The target is a putative transcriptional regulator from Acidilobus.

Target sequence: MNNARKQLQSPCEVAAREVMPSIRASIAYVLTTEMGLSKYEAARLLGLTPAAISNYLERKRGDKYFDQIVKDPRSMAMVKEAAGLVLVAWFNDKASQRFQYITCTICSSINEAAKRYGCQFLRSLGPAEGLKH

Starting nanobody, numbered sequentially along the chain: QVQLVESGGGMVQPGGSLRLSCAASGFTISFYFMIWVRRAPGKGPEWVSSIYPKANFIIYADSVKGRFTISRDNAKNTLYLQMNSLKPEDTALYYCAKAHFTDHELRFDWGQGTQVTVSS

All structures and binding effects described here were predicted by computation, and none was measured.

## Candidate 1: H100F/L106R

Both changes lay in the binder's CDR3 loop, where His100 had no stable target contact and Leu106 rested on target Trp90. The candidate ranked better than the start and became the baseline. Arg106 kept Trp90, reached target Leu45 and Leu87, and hydrogen-bonded to the backbone of Val86 and Leu87. That reach may have helped, although Phe100, still without a partner, could have contributed indirectly.

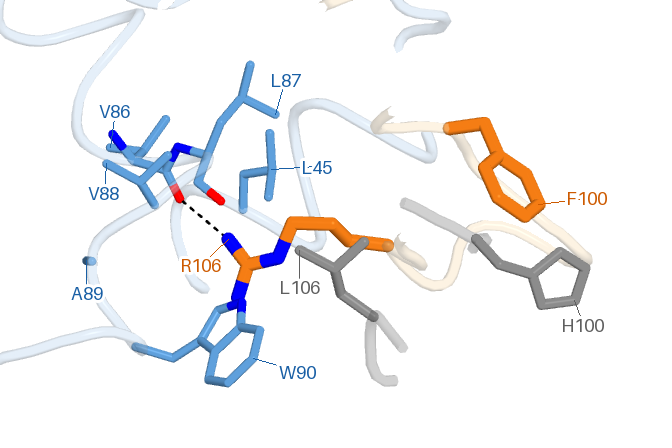
H100F/L106R near target Leu45, Val86, Leu87 and Trp90, with old side chains gray, new ones orange and target residues blue. Dashes in these pictures mark polar contacts in a single prediction; the text counts only contacts that most of the models share.

## Candidate 2: F57H/I59V

In CDR2, Phe57 lay against target Met35 and Lys80, and Ile59 against Glu81 and Gly84. This pair ranked far worse. No reliable pose emerged, perhaps because a polar ring and a shorter branch covered the patch poorly.

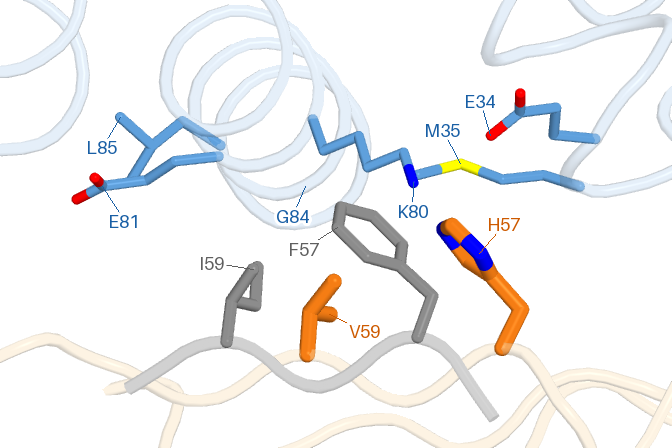
F57H/I59V near target Met35, Lys80, Glu81 and Gly84.

## Candidate 3: F57L/H104S/R106L

Binder Phe57 touched target Met35 and Lys80, His104 touched target Tyr40, and Arg106 held its backbone hydrogen bonds. Predicted affinity rose, and all three changes were carried forward. Leu57 and Ser104 kept those partners, while Leu106 touched target Leu45 and Leu87 without the bonds. Binder Trp47 and Tyr52 gained hydrogen bonds to the target backbone at Phe91 and Met35, respectively, suggesting that smaller side chains let the binder settle better.

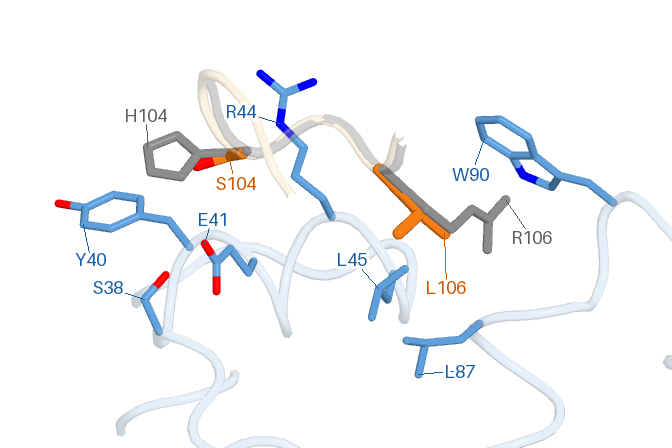
R106L and H104S near target Tyr40, Leu45, Leu87 and Trp90.

## Candidate 4: N56R/L57F

In CDR2, Asn56 had no lasting contact, while Leu57 met target Met35 and Lys80. The modelled interface deteriorated sharply. Arg56 found no partner, and although Phe57 added target Val30, binder Tyr52 lost its hydrogen bond. The added bulk may have unsettled the loop.

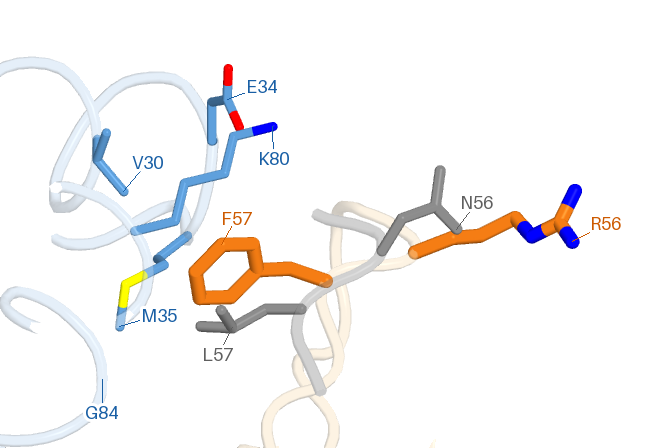
N56R/L57F near target Val30, Met35 and Lys80.

## Candidate 5: Y52Q/K54N

Tyr52 of CDR2 leaned on target Met35 and bonded to its backbone, while Lys54 grazed target Glu34. Replacing both was computed to be highly unfavorable, leaving no dependable pose. Glutamine can donate a hydrogen bond, but probably could not match the ring's reach and packing.

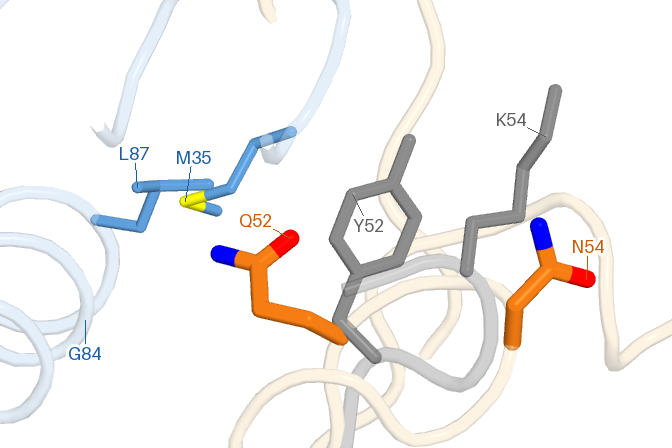
Y52Q/K54N laid onto the baseline pose, near target Met35, Gly84 and Leu87.

## Candidate 6: N56R/S104H

Binder Asn56 lacked a steady partner, and Ser104 sat against target Tyr40. The candidate ranked far worse. Arg56 stayed unengaged and His104 still met Tyr40, but binder Trp47 and Tyr52 lost their hydrogen bonds. Either larger residue might have disturbed the binder's seating.

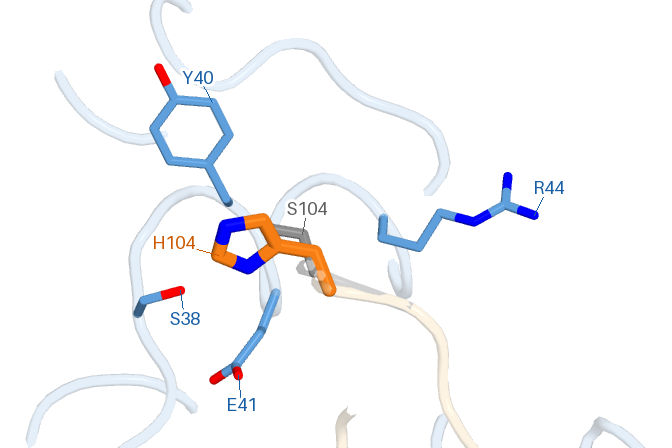
S104H near target Ser38, Tyr40, Glu41 and Arg44.

## Candidate 7: F101N/E105Q

In CDR3, Phe101 covered target Leu37, Glu41 and Leu45, and Glu105 formed a salt bridge with target Arg44. The changes were predicted to be severely damaging, and the binder could not be placed with confidence. The two amides gave up a hydrophobic ring and a charge, and either loss could have been responsible.

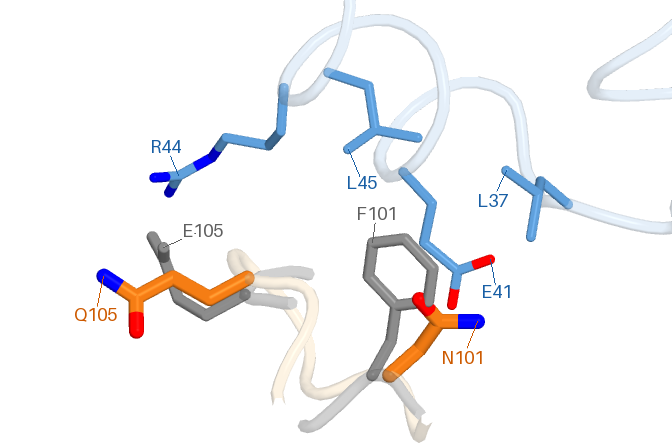
F101N/E105Q laid onto the baseline pose, near target Leu37, Glu41, Arg44 and Leu45.

## Candidate 8: F31D/N56R/L57F

Neither Phe31 in CDR1 nor Asn56 in CDR2 held a contact, whereas Leu57 touched target Met35 and Lys80. Predicted affinity fell. The pose shifted, Phe57 added target Gly84, and binder Trp47 lost its backbone bond. The fall was milder than in candidate 4, hinting that Asp31 helped despite having no steady partner.

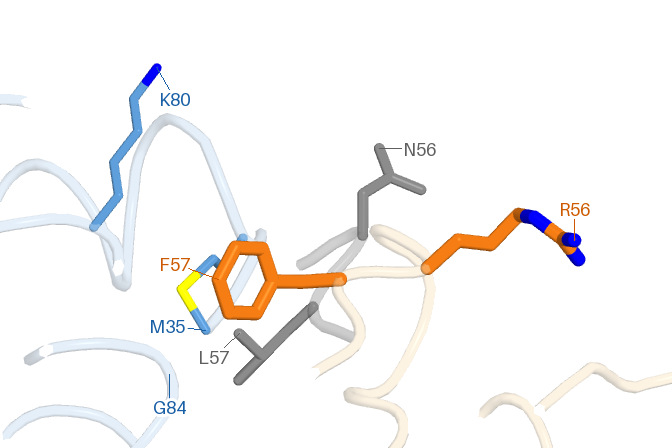
N56R/L57F near target Met35, Lys80 and Gly84, with the old binder laid onto the new pose.

## Candidate 9: F33S/Y52M

Phe33 of CDR1 spanned target Met35, Gly84, Leu87 and Val88, and binder Tyr52 bonded to the Met35 backbone. The result ranked worse. Ser33 only brushed Leu87, while Met52 contacted Met35, Gly84 and Leu87. Flexible methionine may have partly replaced the lost packing, but it had no hydroxyl for the bond.

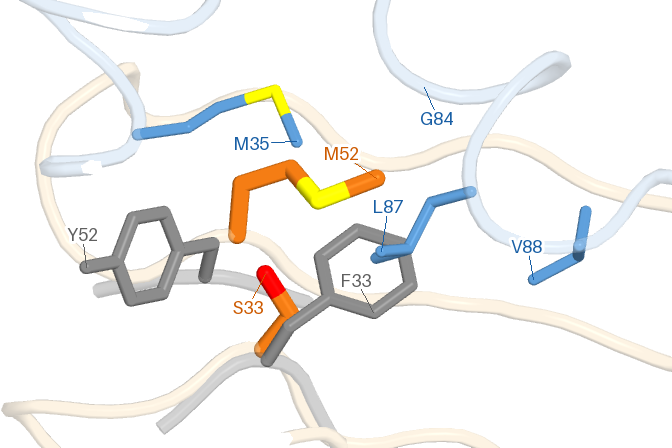
F33S/Y52M near target Met35, Gly84, Leu87 and Val88.

## Candidate 10: F31D/S104G

Binder Phe31 had no stable partner, and Ser104 rested on target Tyr40. The modelled interface improved, making this the baseline. Asp31 remained unengaged, Gly104 lightly touched target Tyr40, Glu41 and Arg44, and the backbone of binder Ala55 gained a hydrogen bond to target Lys80. Glycine may have relaxed CDR3, and aspartate may have suited a position outside the interface.

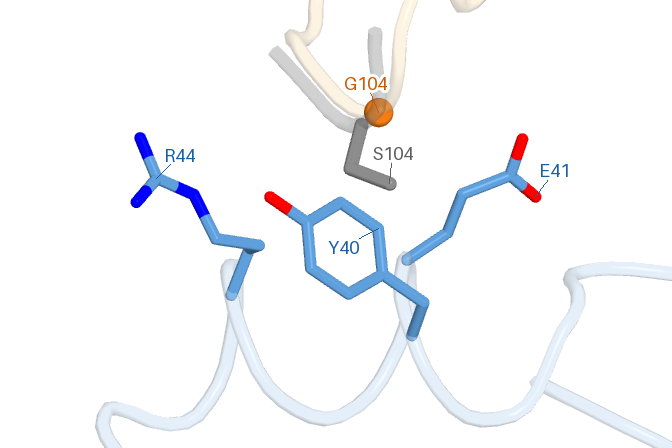
S104G near target Tyr40, Glu41 and Arg44.

## Candidate 11: N56R/G104H

Binder Asn56 now grazed target Lys80, and Gly104 skimmed target Tyr40, Glu41 and Arg44. Predicted affinity fell steeply. Arg56 held no contact, and His104 made a backbone hydrogen bond to Arg44, but binder Phe33 lost target Gly84 and Val88. The new bond apparently did not repay the lost packing.

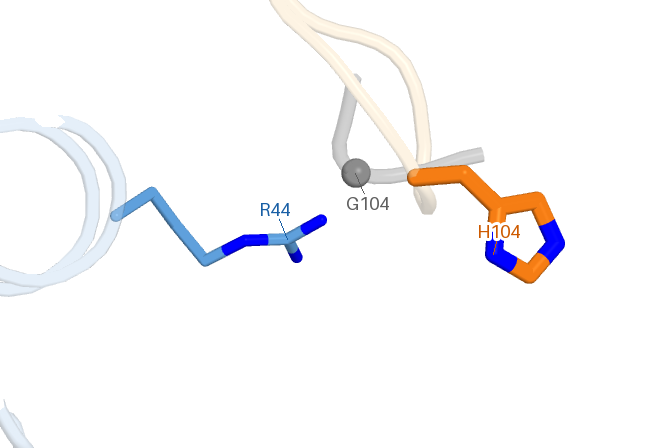
G104H near target Arg44, with the old binder laid onto the new pose.

## Candidate 12: N56R/L57F

Binder Asn56 and Leu57 both bordered target Lys80, with Leu57 also on Met35. The pair was predicted to be tolerated, ranking about level with the baseline, which was retained. Arg56 formed a salt bridge with target Glu34, and Phe57 lay on target Ala77, Lys80 and Glu81. That bridge, absent in candidates 4 and 8, may have offset the loss of other CDR2 contacts, so the cost of these changes seemed to depend on the surrounding sequence.

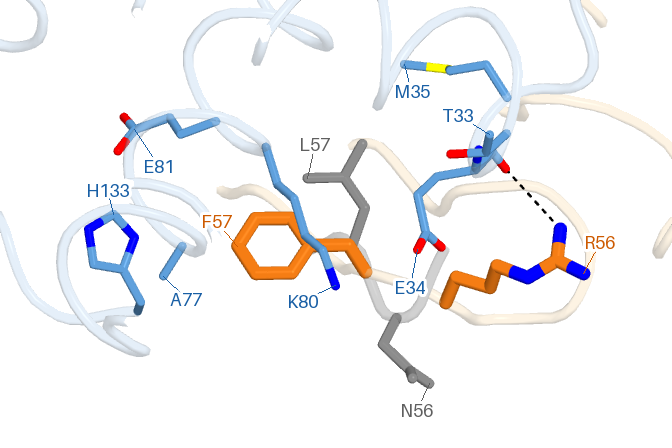
N56R/L57F near target Glu34, Ala77, Lys80 and Glu81.

## Candidate 13: L57W/G104H

Binder Leu57 contacted target Met35 and Lys80, while Gly104 lay lightly against the target helix bearing Tyr40. The combination was computed to be strongly unfavorable. In a shifted pose, Trp57 met target Val30, Glu34 and Lys80, and His104 engaged Tyr40 and Arg44. Binder Phe33 again lost target Gly84 and Val88, suggesting that the larger rings made their contacts at its expense.

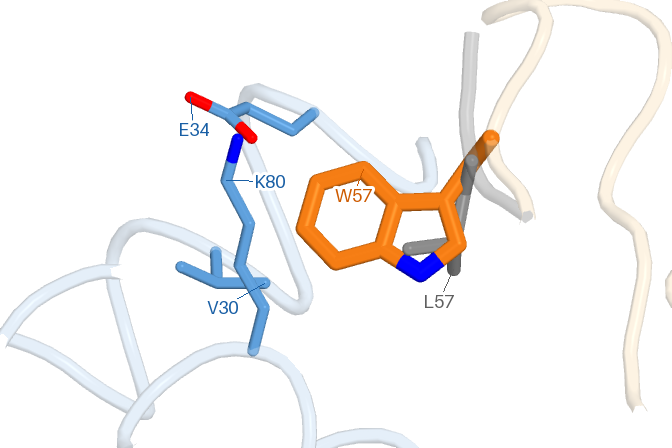
L57W near target Val30, Glu34 and Lys80, with the old binder laid onto the new pose.

## Candidate 14: F33L/K54H/E105D

Binder Phe33 covered target Met35, Gly84, Leu87 and Val88, Lys54 brushed target Glu34, and Glu105 paired with target Arg44. This candidate ranked far worse. His54 and Asp105 preserved their predecessors' contacts, but Leu33 kept only Leu87. The missing ring was the likeliest cause, though it was not tested alone.

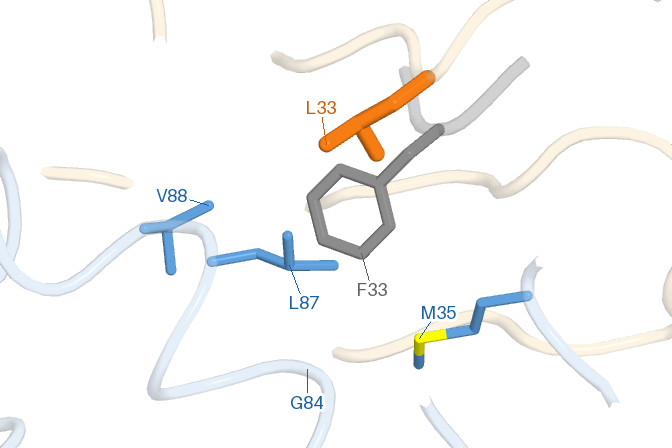
F33L near target Met35, Gly84, Leu87 and Val88.

## Candidate 15: L57Q/I59M

In CDR2, Leu57 sat on target Met35 and Lys80, and Ile59 on Glu81 and Gly84. The modelled interface deteriorated greatly. Met59 kept both partners, but Gln57 lost Met35, and binder Tyr52 moved its hydrogen bonding to the target backbone at Lys80 and Gly84. A polar amide was probably a poor neighbor for methionine.

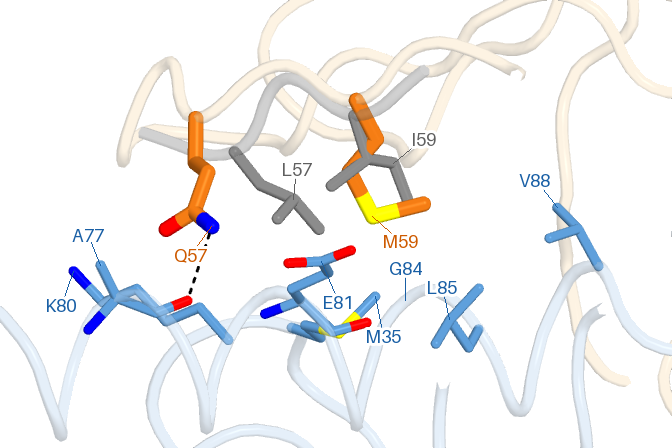
L57Q/I59M near target Met35, Lys80, Glu81 and Gly84.

## What the predictions favor

Candidate 10 was the best overall and ranked far better than the start, from which it differed by F31D/F57L/H100F/H104G.

Final sequence: QVQLVESGGGMVQPGGSLRLSCAASGFTISDYFMIWVRRAPGKGPEWVSSIYPKANLIIYADSVKGRFTISRDNAKNTLYLQMNSLKPEDTALYYCAKAFFTDGELRFDWGQGTQVTVSS

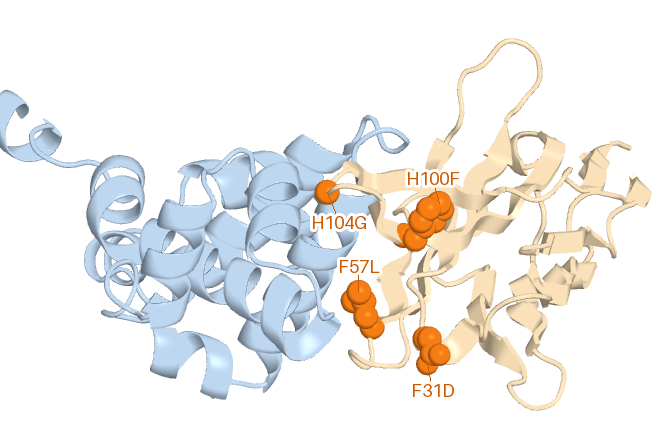
The final complex, with the target pale blue, the binder pale orange and side chains that differ from the start as orange spheres.

In its confidently modelled interface, binder Ile35, Val37, Pro45, Trp47, Phe108 and Trp110 gathered around target Phe91, though none of them was varied. Because changes came in groups, preferences at other positions remain inferences.

Against target Met35 and the helix from Lys80 to Val88, the predictions favor an aromatic ring at binder position 33, a hydrogen-bonding tyrosine at 52, and medium-sized aliphatic residues at 57 and 59. In CDR3, they favor Phe101 against target Leu37 and Leu45, an acid at 105 facing target Arg44, and a very small residue at 104. They argue against shrinking Phe33, placing a polar residue or tryptophan at 57, and restoring His104. Arg56 is a risk, tolerated only where it reached target Glu34. Above all, they discourage bulk that gains a local contact while loosening the packing and backbone hydrogen bonds elsewhere.